Reading the interface between a minibinder and a TlpA family disulfide reductase

The target is a TlpA family protein disulfide reductase from Porticoccus sp., or possibly one domain of it. The binding site lies mostly on loops, with a little helix and strand.

Target sequence: MTKIASLFFGCSVLLLSACADREPTYPLLGGGEIRFSELQGKVVFINYWAEWCKPCRTEMPELNEVQKTLGDKVRVLAVNFDGIQGDQLAQQAKAMGIEFSILTEDPRSQFGVMPSGALPETLVIDQRGRFQKVLLGPQTVSGLEQVVTSLADDMDYPSGPGPNQ

Starting binder, 83 residues: QSYEEQVREYEEHADEFERVEEEFEEWLEERGLPPIEEGVPQSKAEFKEFMEDMRENYPDASDDEIDDYWMYIQIYRVLRAQQ

Here is the predicted structure of the unmutated complex.
Amino acid sequence: MTKIASLFFGCSVLLLSACADREPTYPLLGGGEIRFSELQGKVVFINYWAEWCKPCRTEMPELNEVQKTLGDKVRVLAVNFDGIQGDQLAQQAKAMGIEFSILTEDPRSQFGVMPSGALPETLVIDQRGRFQKVLLGPQTVSGLEQVVTSLADDMDYPSGPGPNQ
Amino acid sequence: QSYEEQVREYEEHADEFERVEEEFEEWLEERGLPPIEEGVPQSKAEFKEFMEDMRENYPDASDDEIDDYWMYIQIYRVLRAQQ
Repeated sequence: MTKIASLFFGCSVLLLSACADREPTYPLLGGGEIRFSELQGKVVFINYWAEWCKPCRTEMPELNEVQKTLGDKVRVLAVNFDGIQGDQLAQQAKAMGIEFSILTEDPRSQFGVMPSGALPETLVIDQRGRFQKVLLGPQTVSGLEQVVTSLADDMDYPSGPGPNQ
Repeated sequence: QSYEEQVREYEEHADEFERVEEEFEEWLEERGLPPIEEGVPQSKAEFKEFMEDMRENYPDASDDEIDDYWMYIQIYRVLRAQQ
């Protein structure tokens, strides 16, 4: 009873350890992929859009500007709400005027965030890779700058151990 | 007052939600738009049908007003569900 149970238990633990070494990757339109651990140190905005969503189109110049002017501090990522792929996705993204990176797979489940059912929807991931909040409706440069500033202040004084050098 | 500003006010002043709801219902009534409903389109096909239905039933509303209505109802439902 004891020896067989111990061997079976040890084997299960080793298998779980091997599985835990693999972080999800998300393909980019046009090639390449990302891991969210590689984005730590930046605030990440995950923006959901559809071609039929007029307010989504309205915010694209603002999101383009955020990526251009705050690129040291932010990463803006687009996800198509309809799940469109390939050439159709590329054509719709171009027509929308999206100039930042486009994921071809939805990373929402990695953060445990339920869909709001609203468009546009922007998920905010902090510099430590933690989900912070959902922003509903079209965003502006000034609004997103305020989010970045607010999260930078939180990083300077974390609730855990004191600041590290 | 833009829709983005109204959404921000909802999130910051949840205790004022009932007052803003009354103002939104008056905004709808002034434009002949329907009261807040539960269903919102979740696909291109559903959105196309929604726009066609709205144009047919509310011919005095512009496409921009119908788009604004759509943005309001989906955001309102998310915020209400958080109450």

One side of the target's site runs from E51 through W52, C53 and K54 to P55. The other comprises S116 to L119 and L136 to P138. The binder meets them with helix 2, the loop before it, and helix 3.

All structures and binding effects here come from computation, not measurement. Each design is compared with the template, the best design so far, and every mutation is in the binder.

Would you call E4Y, K44M and D64E together a gain or a loss for binding?

Result: A predicted loss. In helix 2, M44 still lies against target E51 and W52 but lacks the charge for lysine's salt bridge to E51. In helix 3, the longer E64 drops aspartate's salt bridge to target K54. Position 4 makes no lasting contact either way. The pose shifts, plausibly because these charge pairs help position the binder.

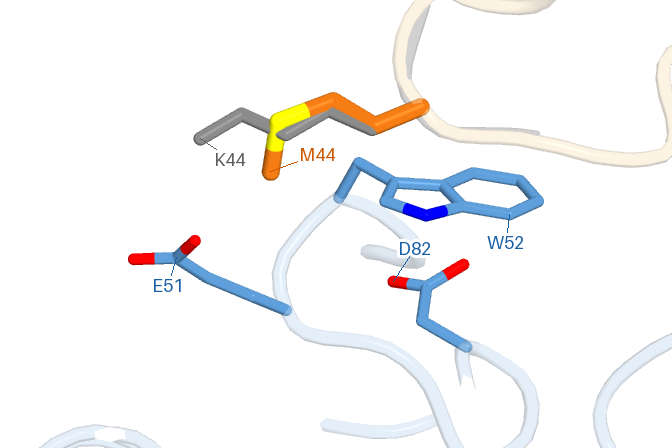
K44M beside target E51, W52 and D82, with the old side chain gray, the new one orange and target residues blue. In every panel, a dashed line is a polar contact in that particular model; a bond that most other predictions lack is treated as absent in the text.

What happens to binding if we go with L28R, Q42V and K44Y?

Result: Predicted binding gets much weaker, with no reliable pose. In the template, loop residue Q42 hydrogen-bonds to the backbone of target G117. Valine's side chain cannot do that, nor can tyrosine supply K44's positive charge. L28, in helix 1, is off the interface. The template stays.

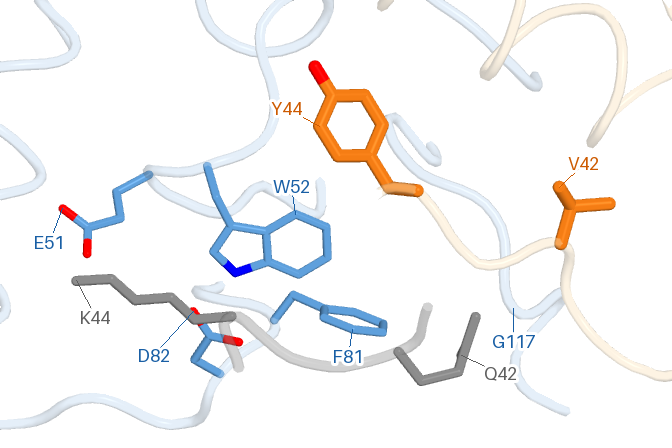
Q42V and K44Y overlaid on the template's pose, near target E51, W52 and G117.

Is binding preserved with S43N, A61I and R80K?

Result: No, the prediction is sharply reduced binding and an uncertain pose. Loop residue S43 only grazes target W52 and D82, while loop residue A61 and helix 3's R80 have no stable target partner. The contacts do not explain this loss.

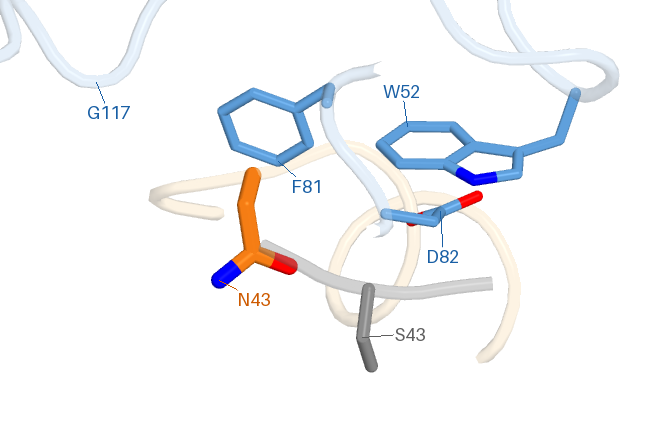
S43N overlaid on the template's pose, near target W52, F81 and D82.

Could E4D, S43L and F47L boost affinity?

Result: No, they are expected to cut it greatly, and the binder cannot be placed reliably. F47, in helix 2, rests against target W52, and leucine may cover that indole less well. But L43 also puts a greasy group near target D82, and E4D changes helix 1, so the cause is unresolved.

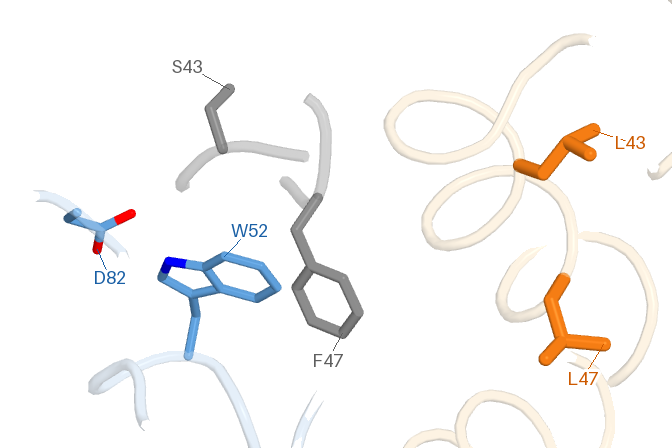
S43L and F47L overlaid on the template's pose, beside target W52 and D82.

How would you characterise the impact of D60N, A61L and I73F on the bound state?

Result: The modelled bound state is strongly destabilised, its geometry uncertain. None of these positions holds the target in the template. Extra bulk at loop position 61 or helix 3 position 73 might disturb the binder's own fold, but that is conjecture.

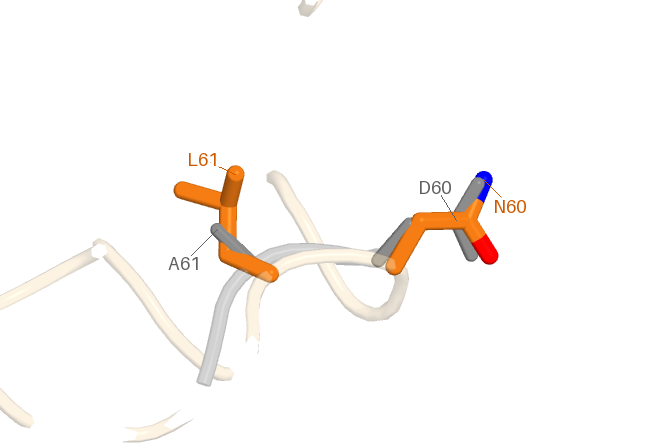
D60N and A61L, with no target residue close enough to draw.

How do Q42K, D64E and V78P alter the way the binder recognises the target?

Result: Predicted recognition worsens greatly, leaving no dependable pose. V78 sits against target S116 and L136, and proline, lacking a backbone NH, may distort helix 3 there. The other mutations replace the binder's partners for target G117 and K54.

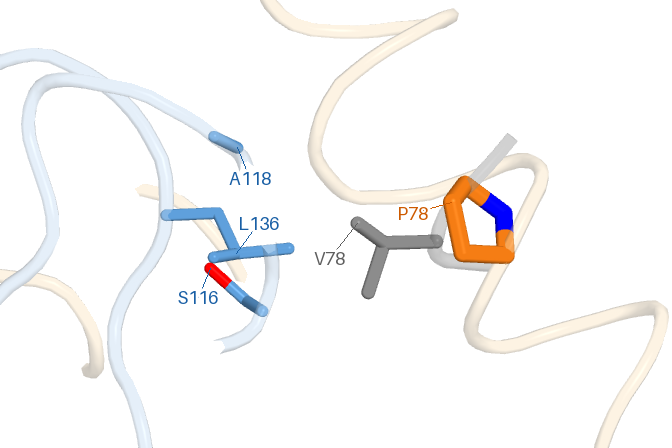
V78P overlaid on the template's pose, near target S116, A118 and L136.

Are D64Y, D67W and V78L a gain or a loss, in your view?

Result: Seemingly a large loss, with no trustworthy pose predicted. D64 forms a salt bridge with target K54, and D67 lies against the same lysine. Bulky aromatics remove the negative charge that suits it, while leucine may crowd V78's place by target L136.

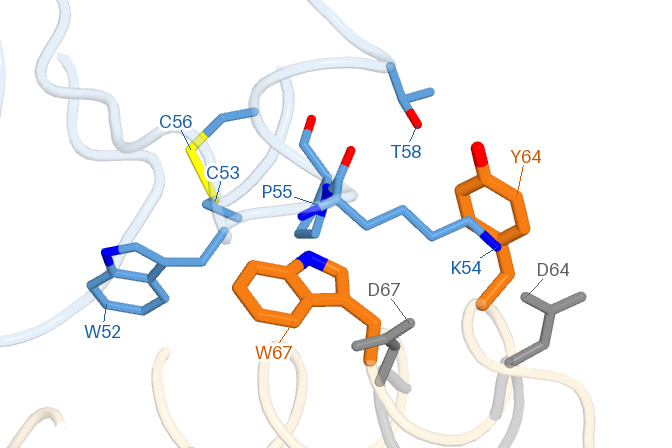
D64Y and D67W overlaid on the template's pose, near target W52, K54 and P55.

Suppose we go with V7A, K44R and F47L: what happens?

Result: Computed binding weakens greatly, and the pose is unresolved. Arginine keeps K44's charge but changes its shape, while leucine again replaces the ring beside target W52. V7, in helix 1, has no steady target contact. Conservative-looking mutations can still be costly in combination.

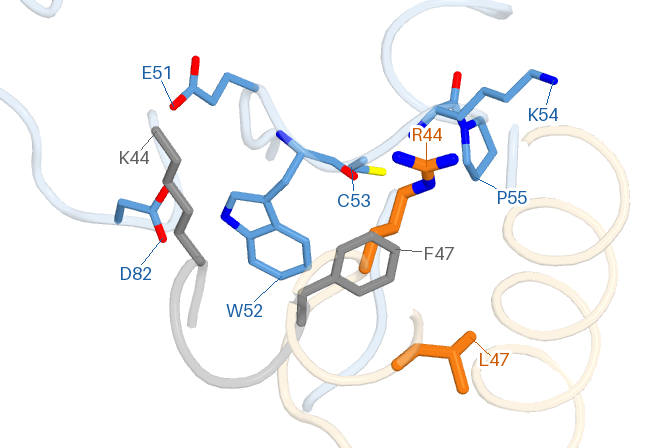
K44R and F47L overlaid on the template's pose, near target E51 and W52.

Does binding survive V40E, W70F and Q74A?

Result: It is predicted to fall steeply, without a credible pose. W70 spreads over target W52, C53, P55 and L119, a surface that phenylalanine probably covers less fully. Q74 contacts target A118 and L119 and hydrogen-bonds to the L119 backbone, which alanine's side chain cannot do. Loop residue V40 has no regular target partner.

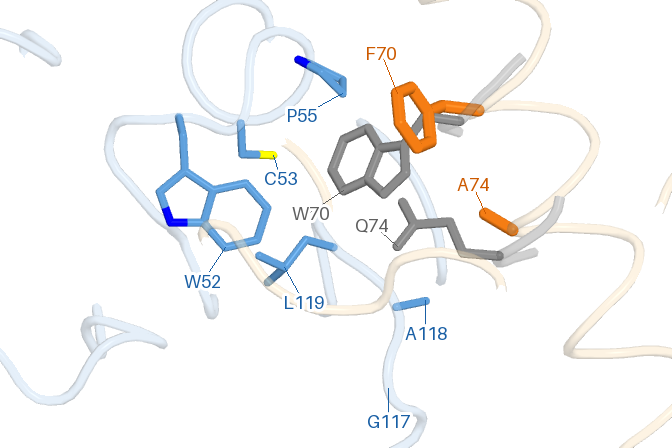
W70F and Q74A overlaid on the template's pose, near target W52, P55, A118 and L119.

Might K44D, F47K and I75L strengthen binding?

Result: No, they likely weaken it greatly, and no firm pose is predicted. Aspartate would repel target E51, which K44 attracts, and lysine brings charge to F47's nonpolar contact with target W52. Leucine also reshapes the side chain with which helix 3's I75 meets target L136.

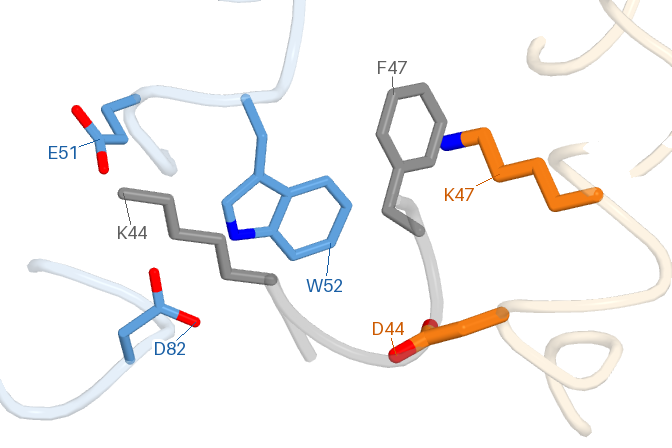
K44D and F47K overlaid on the template's pose, near target E51, W52 and D82.

What is the impact of F47M, W70M and M71D on the bound state?

Result: It is greatly destabilised in the prediction, with no reliable placement. Methionine replaces both aromatics that meet target W52. M71 lies against target P55 and P138, nonpolar rings that would offer aspartate little compensation for shedding water. The template is still the starting design.

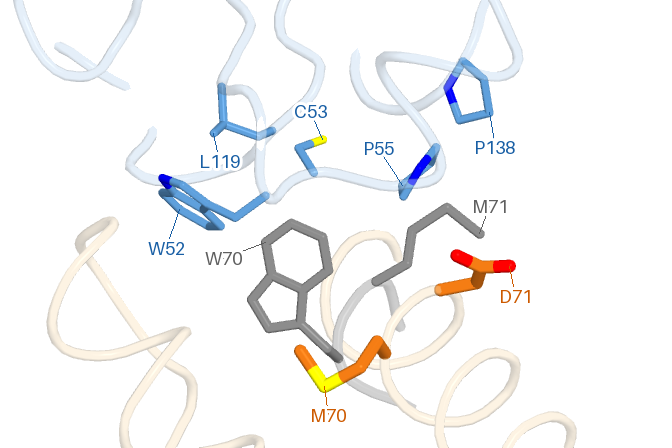
W70M and M71D overlaid on the template's pose, near target W52, P55 and P138.

How do P35M, E38A and S43N change recognition?

Result: Predicted recognition improves, and all three mutations enter the template. Loop positions 35 and 38 stay off the interface, and N43 brushes target W52 and D82 as serine did. The contacts leave the gain unexplained. S43N also appeared in an earlier loss, so its companions there, A61I and R80K, become the likelier culprits.

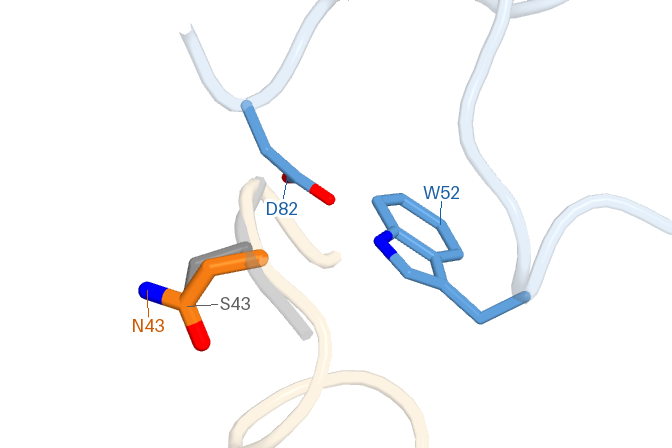
S43N beside target W52 and D82.

Would you judge G39P, K48E and D60N a gain or a loss?

Result: A predicted gain, and this design becomes the template. Neither loop positions 39 and 60 nor helix 2 position 48 engages the target, before or after. Proline might stiffen the loop leading to Q42, though no design tests that alone. D60N, previously part of a loss, is evidently tolerable here.

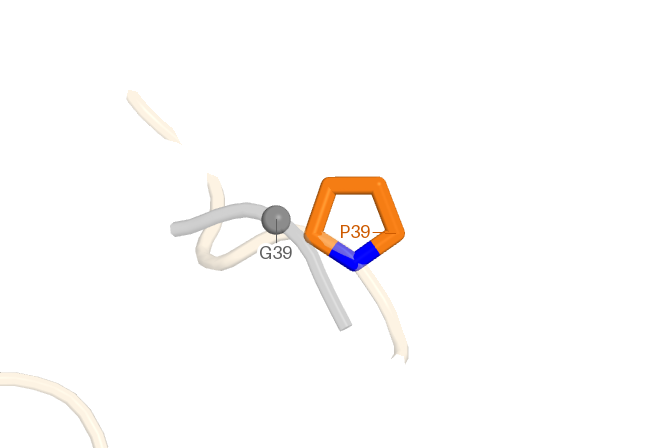
G39P, with no target residue near enough to draw.

What happens to binding with F17L, F47M and I73M?

Result: It is predicted to improve, and all three carry forward. M47 rests against target W52 as phenylalanine did, so this contact does not appear to need a ring. That shifts suspicion for the earlier F47M design toward W70M and M71D. Positions 17, in helix 1, and 73 remain off the interface, and the credit cannot be divided.

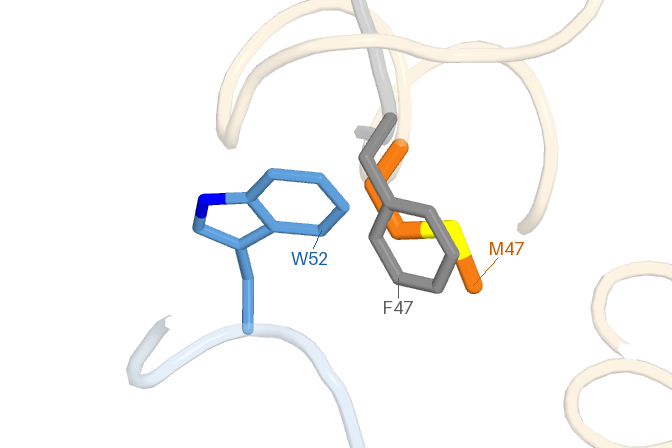
F47M beside target W52.

Is binding preserved under Q42Y, N43W and M71F?

Result: No, predicted binding is greatly reduced. Y42 touches target G117 without the hydrogen bond, and W43 reaches target F81. F71 keeps target P55 but trades P138 for W52 and C53, both of which binder W70 loses. In the shifted pose, binder D68 pairs with target K54 and V78 meets target G117, but K44's salt bridge to target E51 breaks. The new rings seem to displace better contacts, and the template stays.

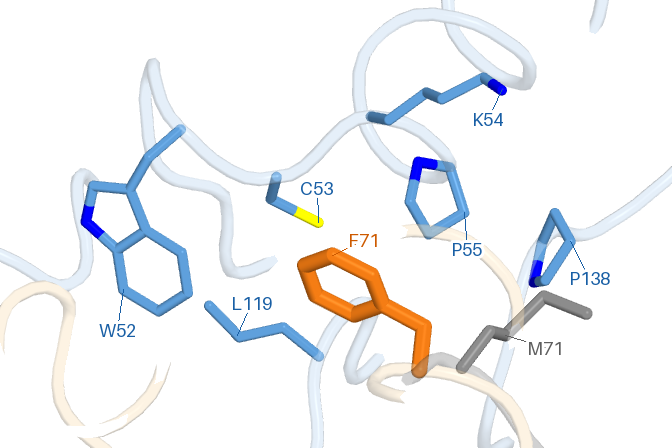
M71F among target W52, C53, P55 and P138.

Could D67L, Q74A and V78G raise affinity?

Result: No, a large drop is expected. L67 leaves target K54 for W52. A74 keeps target A118 but loses L119 and its hydrogen bond, and G78 scarcely reaches target L136. The pose shifts: binder V40 meets target G117 as Q42's hydrogen bond goes, W70 loses target C53 and P55, and binder E5 approaches the like-charged target D154. Trimming helix 3 probably unseats it, and these mutations are dropped.

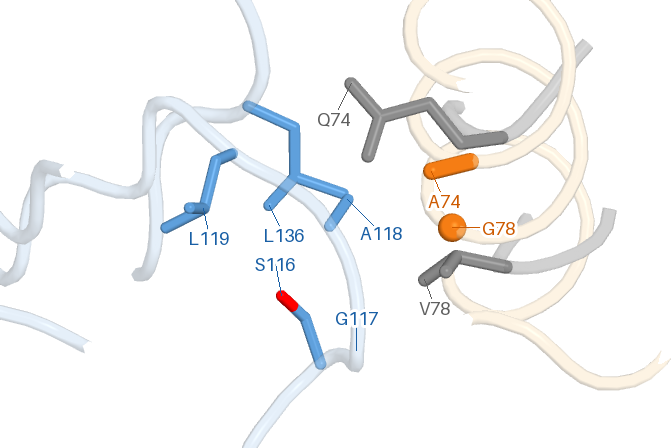
Q74A and V78G near target S116, A118, L119 and L136.

The best design therefore carries F17L, P35M, E38A, G39P, S43N, F47M, K48E, D60N and I73M. It is predicted to bind far better than the starting design, with a confidently modelled interface.

Final sequence: QSYEEQVREYEEHADELERVEEEFEEWLEERGLPMIEAPVPQNKAEMEEFMEDMRENYPNASDDEIDDYWMYMQIYRVLRAQQ

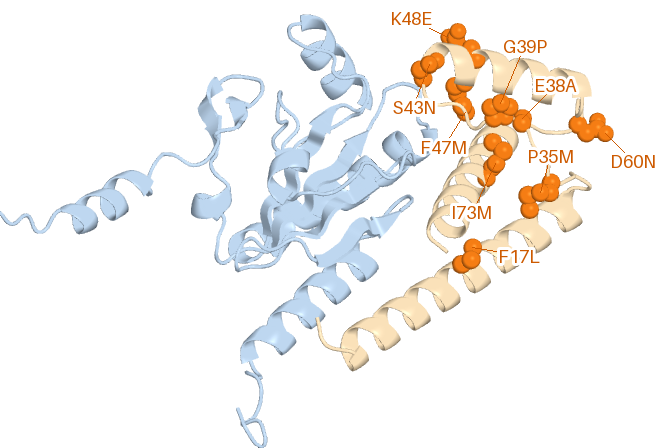
The final complex, with the target pale blue, the binder pale orange and side chains that differ from the start as orange spheres.

So what does this target want? The predictions favor a broad aromatic, binder W70, over target W52, C53 and P55, flanked by flexible nonpolar residues: M47 against W52, and M71 against P55 and P138. Aliphatic I75, V78 and L79 cover target L136. They also favor complementary charges, with K44 facing target E51 and D64 and D67 beside target K54, and glutamines at 42 and 74 to hydrogen-bond with the backbone of target G117 and L119.

The predicted gains come mostly from mutations outside these contacts. Since mutations always came in groups, the warnings are inferences: avoid removing or reversing the paired charges, putting charge against the nonpolar patch, crowding the interface with new rings, and trimming or kinking helix 3 where it meets the target.